Client: What surface does this 81-residue minibinder cover?

Consultant: A patch of strands, loops and helices on the molybdopterin-dependent catalytic subunit of Paraburkholderia DMSO/TMAO reductase YedYZ. All structures here are modelled, so every effect on binding is a prediction.

Client: The target sequence is: MITCDQLIFIITSEIPGLVHGRDFLAGHPLDAAGNQKEEPFILQWKSTAAREPDVKALIARWPDYESAYAERNARMRRDHLLKQCDWSQGVDVPAALREKYVAYRQALRDVPQQAGFPADITWPQLPEGTAQ

The starting binder is: METYAEILLEMIVEALDEYEKDQIQNGEKPSKSQLRSILNTFIEQLKAAKEIEDDDYFGYDSDELKTLIEFLEQYKELYSD

Structure prediction before any mutation:
Amino acid sequence: MITCDQLIFIITSEIPGLVHGRDFLAGHPLDAAGNQKEEPFILQWKSTAAREPDVKALIARWPDYESAYAERNARMRRDHLLKQCDWSQGVDVPAALREKYVAYRQALRDVPQQAGFPADITWPQLPEGTAQ
Amino acid sequence: METYAEILLEMIVEALDEYEKDQIQNGEKPSKSQLRSILNTFIEQLKAAKEIEDDDYFGYDSDELKTLIEFLEQYKELYSD
């Protein structure tokens, strides 16, 4: 069973330029606890530039997208982690602290070069004592 | 100044409003179940984004995404039976 986010990823990968909410709406049934009960489906297809896809066929293709989905998520996390330490590169940051973060940030940029990427990632650790 | 969460909320509300208008224009009545499902899809996307942005190493949650998710969960209950 795939999530709605995974279905949206497949749709937007096969039909570049589509935006969930604007061009189509996806959904799935919920159980009484609010958890996903069944496979996702298209509630509404708004786009006139492309035909509505067969959702069953899309879900069947998920194994072809699993690695690409993991890569997108890993790159988003890497970009988020870089943004969270952008402050460390300011002109007023002490040089020793700045230099520790330069190494950390380079290790983040190099994440896609890891042999296990995207399935098995070693995330760089923040420099010690930087939270103080 | 508009926060990231406020911008996302405006986009979600607009998508729901457009869905309701489209259903009415096509002679249909939007169901509570369909509206709830649309909201849940956006909540699921936000939770996936929040999971990516959360970093236990920093000791912080994404407060903007957390607040938006909590608000939409409450709003979704307007479409419960």

Each step is compared with the best design so far, the reference. I can only afford variants that improve binding. Does A15I, in the binder's first helix, qualify?

Consultant: The starting binder has no reliable placement, so A15's contacts are unknown. The mutation qualifies; predicted binding goes up. I15 rests against target G21 and L25, probably supplying a hydrophobic anchor that alanine is too small to provide. This becomes the reference.

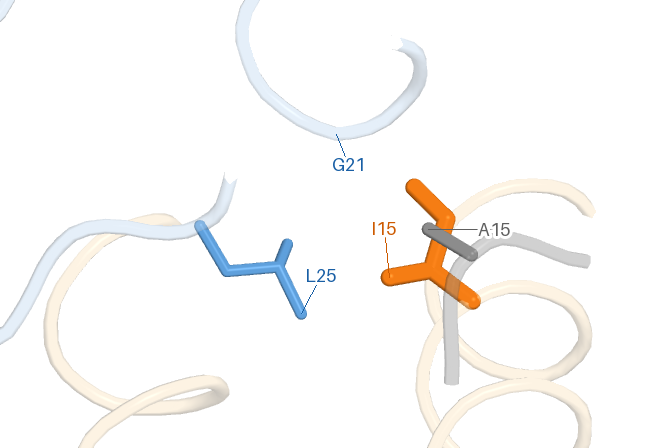
A15I beside target G21 and L25, with the old side chain gray, the new one orange and target residues blue. In every panel, a dashed line is a polar contact in that particular model; only those that persist from model to model count as bonds in the text.

Client: Would you expect T41S, in the second helix, to destabilise the complex?

Consultant: T41 touches target C4, H20 and A26, and hydrogen-bonds to the A26 backbone. Yes, the complex is likely much less stable, with no dependable pose. Serine keeps the hydroxyl, which suggests that threonine's methyl matters for packing or for orienting that bond. T41 stays.

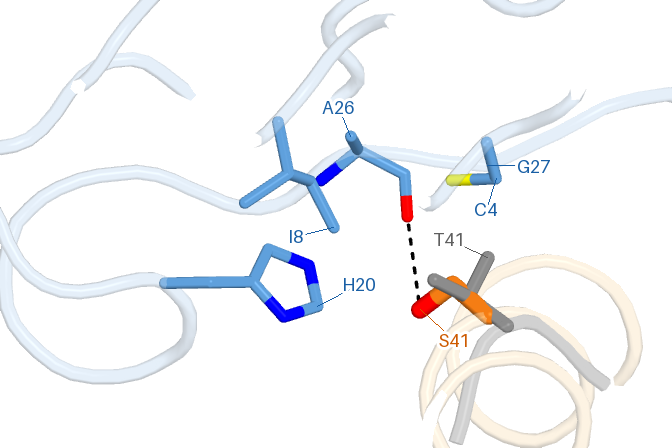
T41S among target C4, H20 and A26.

Client: Pick the word for binding with R36Y and I52L, both in that helix: stronger or weaker?

Consultant: R36 grazes target L30, while I52 sits against target N73, M76 and R77. Far weaker, by prediction. The binder has no clear placement, and this pair alone cannot show which mutation is responsible. Neither is kept.

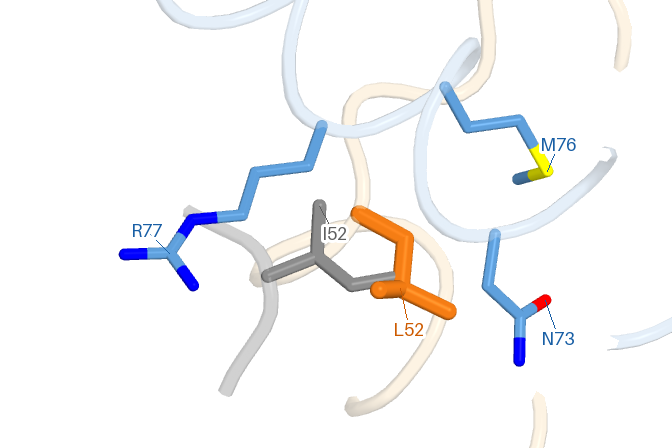
I52L beside target N73, M76 and R77.

Client: Briefly, how does I52L change binding when paired with the loop mutation Y57F?

Consultant: I52 has those same partners, and Y57 touches target Q125 and L126. Predicted binding stays about as is. L52 retains only target N73, and F57 meets target M76. Binder D55 loses its salt bridge to target R77, and binder F58 leaves target L81 and L126. The contacts don't explain why this costs so little. Leucine's tolerance here casts suspicion on R36Y in the previous step. The reference is unchanged.

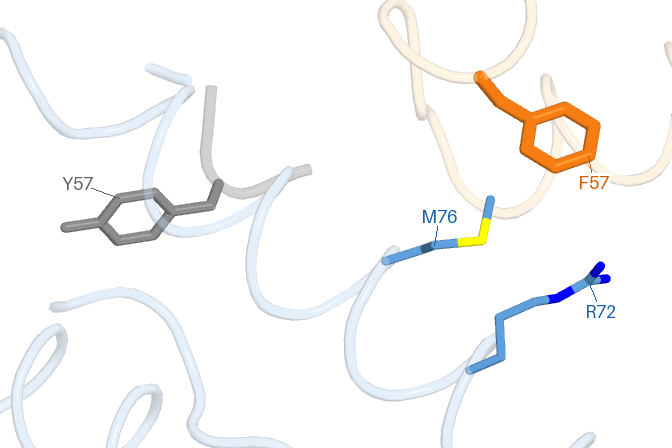
Y57F near target R72 and M76, with the old binder laid onto the new pose.

Client: Does I52E give better affinity than the reference has?

Consultant: This replaces the isoleucine lying against target N73, M76 and R77. No, predicted affinity is far poorer, and the pose is unresolved. Despite the nearby arginine, a carboxylate probably cannot substitute for nonpolar packing. I52 stays.

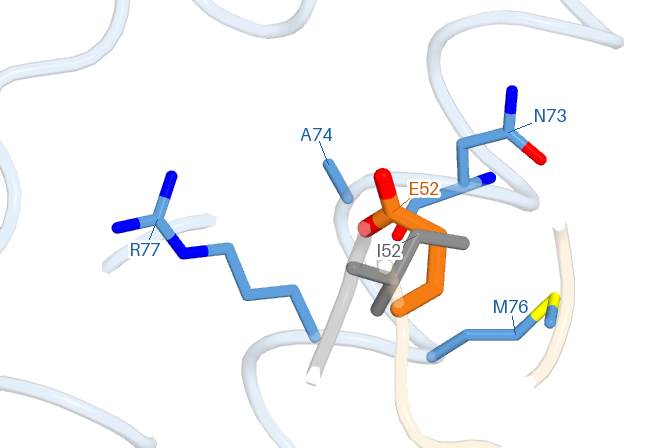
I52E near target N73, M76 and R77.

Client: Does Q45E, in the second helix, weaken or strengthen the association?

Consultant: Q45 touches and hydrogen-bonds to target D5. The mutation greatly weakens the modelled association, leaving no convincing pose. Glutamate lacks the amide's hydrogen-bond donor and probably repels the aspartate. It is dropped.

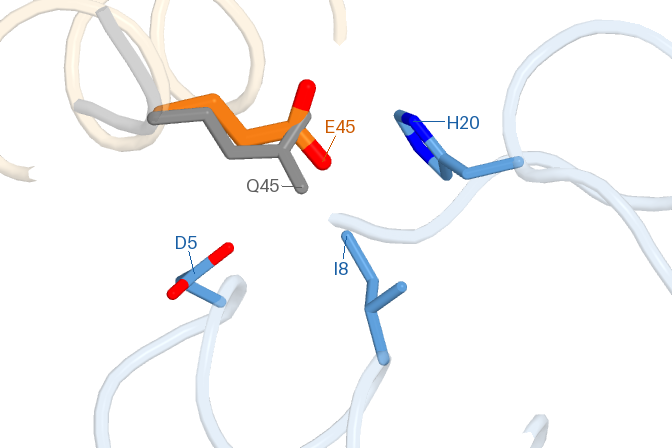
Q45E near target D5, I8 and H20.

Client: Does Y19S, in the first helix, together with R36Y merit my budget?

Consultant: Y19 lies against target L25 and Q44, and R36 brushes target L30. It doesn't; predicted binding falls sharply, with no settled placement. Losing the aromatic ring may hurt, but R36Y is already suspect, so the cause is uncertain. Both are discarded.

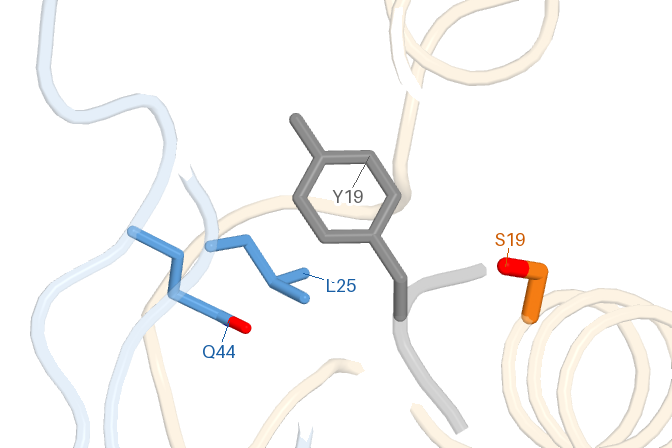
Y19S beside target L25 and Q44, with the variant laid onto the earlier pose.

Client: Would you expect E53D, in the second helix, to destabilise the complex?

Consultant: E53 leans on target H80. Yes, the complex is likely destabilised, and its arrangement becomes uncertain. The charge is unchanged, so the shorter side chain may hold it in a less suitable place. The reference stands.

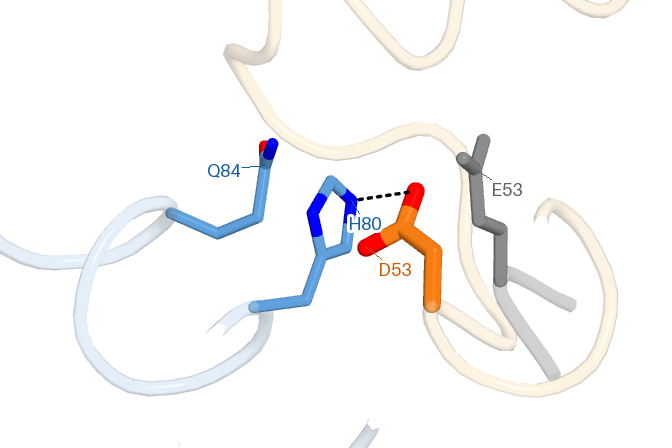
E53D near target H80 and Q84.

Client: Stronger or weaker for S37Q, also in the second helix?

Consultant: S37 hydrogen-bonds to the backbone of target H28. Much stronger, in the prediction. Q37 trades that bond for packing against target H28 and L30, while binder F58 loses touch with target L81. The longer side chain probably fills the space along this target loop better. S37Q joins A15I in the reference.

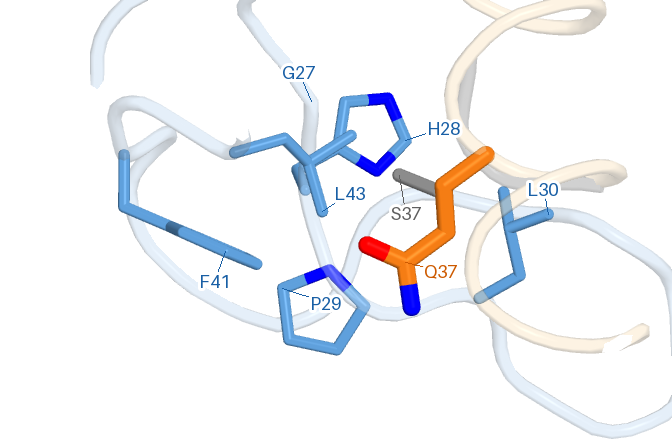
S37Q beside target H28, P29 and L30.

Client: What do Q45E and I52Y together do to binding?

Consultant: Q45 bonds to target D5. I52 contacts target N73, M76 and R77, and its backbone now hydrogen-bonds to that arginine. The pair severely erodes predicted binding, and no reliable pose emerges. Q45E is damaging alone, so this says little about tyrosine. Neither carries forward.

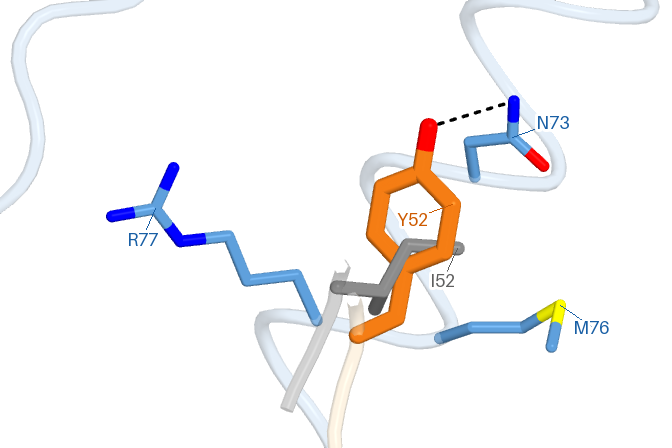
I52Y beside target N73, M76 and R77.

Client: Does D22V with F42L beat the reference's affinity?

Consultant: D22, in the first helix, hydrogen-bonds to target Q44; F42, in the second, presses against target H20. No, expected affinity is far poorer, with no clear binding position. Valine cannot make that bond and leucine has no aromatic face, so either loss could matter. Both are dropped.

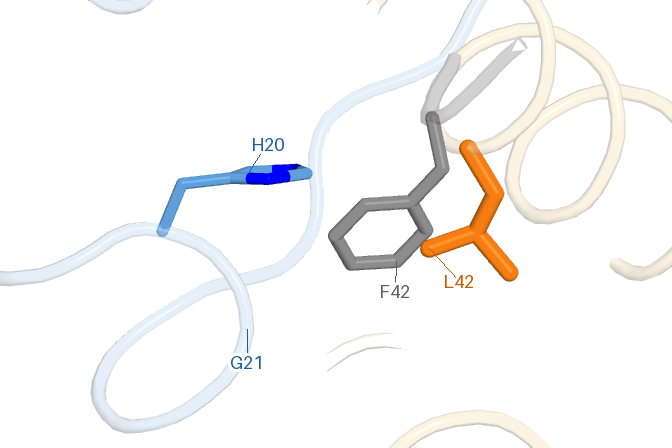
F42L near target H20 and G21, with the variant laid onto the earlier pose.

Client: Does Q37E weaken or strengthen the association?

Consultant: Q37 nestles against target H28 and L30. The predicted association weakens greatly, and the placement is uncertain. Glutamate is nearly the same shape, so its charge is the likely problem, perhaps because packing here strips away its surrounding water. Q37 stays.

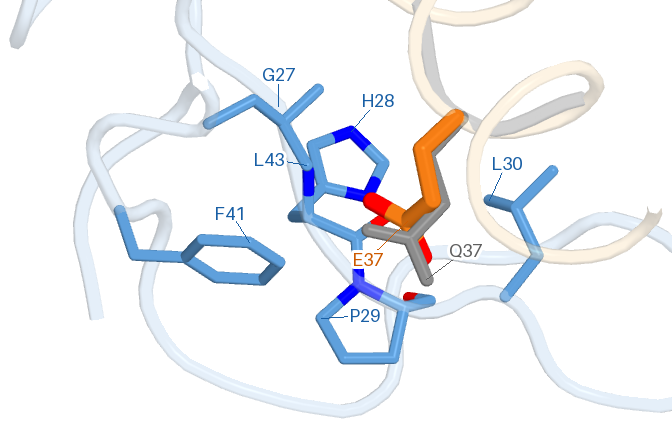
Q37E beside target H28, P29 and L30.

Client: Does R36H with I38T qualify for my budget?

Consultant: R36 skims target L30, and I38, on the same helix, contacts target L25 and L43. It doesn't; computed binding drops steeply, without a trustworthy pose. A smaller, polar threonine probably suits those leucines poorly, though histidine may contribute. The reference holds.

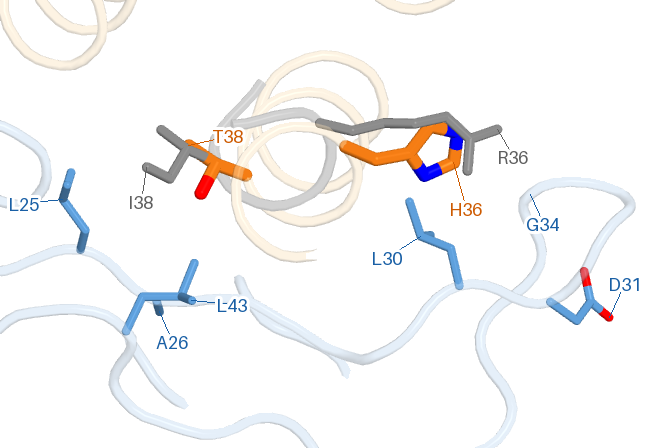
I38T and R36H near target L25, L30 and L43, with the variant laid onto the earlier pose.

Client: Would you expect A48V with E53G to destabilise the complex?

Consultant: A48, in the second helix, has no consistent partner. E53 touches target H80 and hydrogen-bonds to it through the binder backbone. No, the complex is likely stabilised. The pose shifts, V48 reaches target D5, and G53 only grazes target H80. Binder I52 and D54 lose their backbone bonds to target R77, and binder F58 leaves target L126. Valine's added packing or glycine's flexibility may allow a better fit, but neither is tested alone. Both enter the reference.

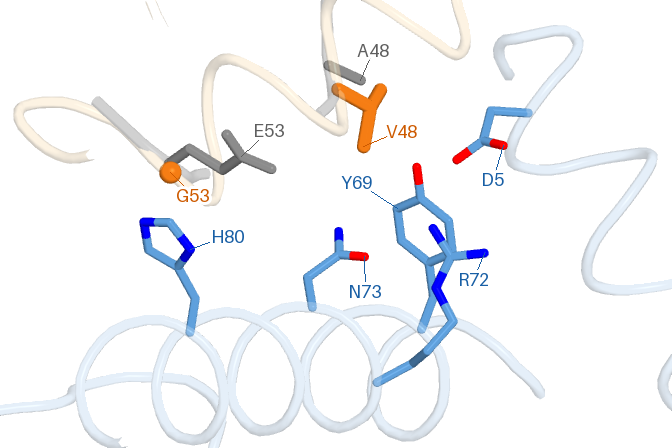
A48V and E53G with target D5, N73 and H80.

Client: Which word fits binding with Y19F: stronger or weaker?

Consultant: Y19 still meets target L25 and Q44. Neither; predicted binding is about equal. F19 keeps only the Q44 contact, and the hydroxyl appears dispensable. With no gain, Y19 stays.

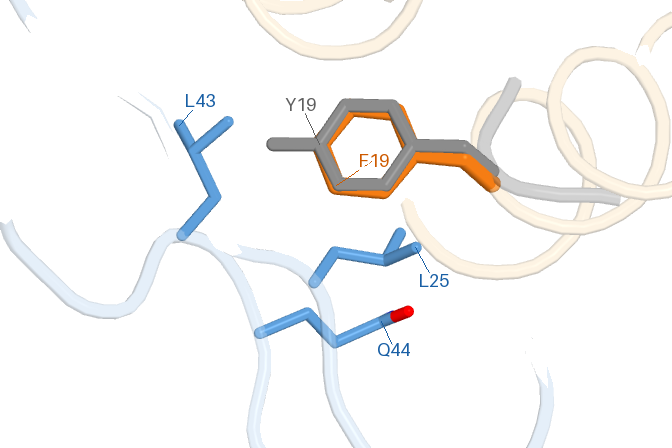
Y19F near target L25, L43 and Q44.

Client: Briefly, how does E51R change binding?

Consultant: E51, in the second helix, makes only glancing contact with target R77. The mutation leaves predicted binding about where it is. R51 finds no lasting partner, so this position probably lies too far out for its charge to matter. It isn't adopted.

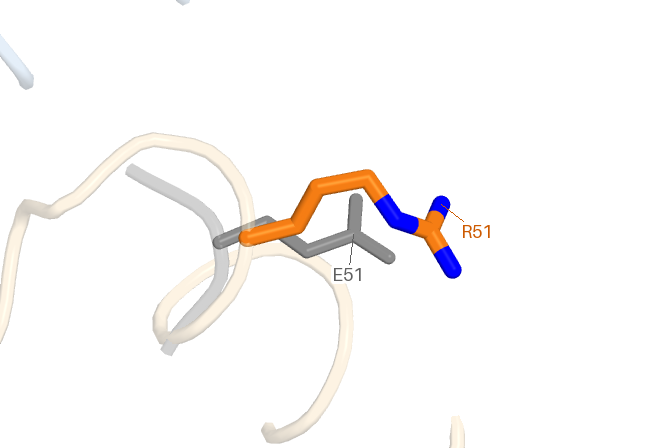
E51R, with no target residue close enough to be drawn.

Client: Does F42I give better affinity than the reference has?

Consultant: F42 rests on target H20. No, predicted affinity is far poorer. I42 has no stable contact, binder I15 leaves target G21 and L25, and binder Y19 also leaves L25. Instead, binder Y4 touches and hydrogen-bonds to target H20, and binder I7 meets target V19. The phenyl ring probably helps seat both helices, consistent with the earlier pair containing F42L. F42 stays.

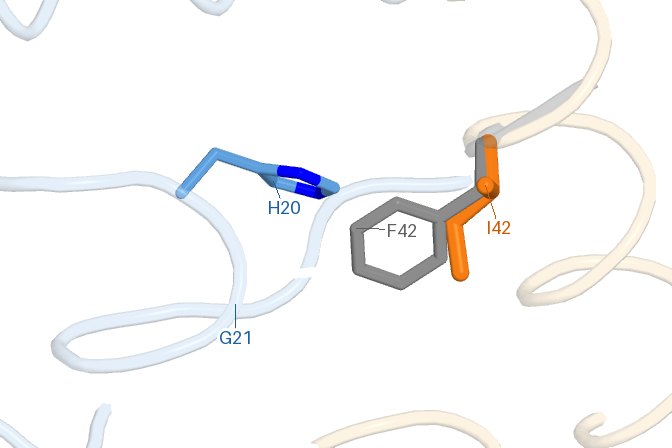
F42I beside target H20 and G21.

Client: Which design comes out best overall?

Consultant: The one carrying A15I, S37Q, A48V and E53G. It is predicted to bind far better than the start, with a confidently modelled interface. Its sequence is: METYAEILLEMIVEILDEYEKDQIQNGEKPSKSQLRQILNTFIEQLKVAKEIGDDDYFGYDSDELKTLIEFLEQYKELYSD

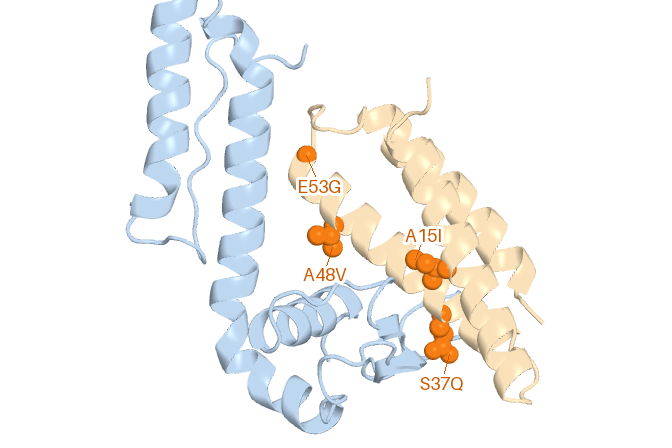
The whole final complex, with the target pale blue, the binder pale orange and side chains that differ from the start as orange spheres.

Client: So what does this target want from a binder?

Consultant: The predictions favor hydrophobic side chains around target L25 and L43, supplied by binder I15, I38 and an aromatic ring at 19. They also favor phenylalanine at 42 against target H20, threonine at 41 bonding to the target A26 backbone, and a nonpolar residue at 52 beside target M76. Neutral glutamines suit position 37, by target H28, and position 45, by target D5. Binder D22 adds a hydrogen bond to target Q44, and binder E44 bonds to target C4 and H28, though neither contribution is isolated. V48 and G53 are favored as a pair.

The predictions argue against glutamate at 37, 45 or 52 and aspartate at 53, and less certainly against tyrosine at 36. Above all, they favor preserving shape at the centre of the interface, where even the conservative T41S and F42I are costly.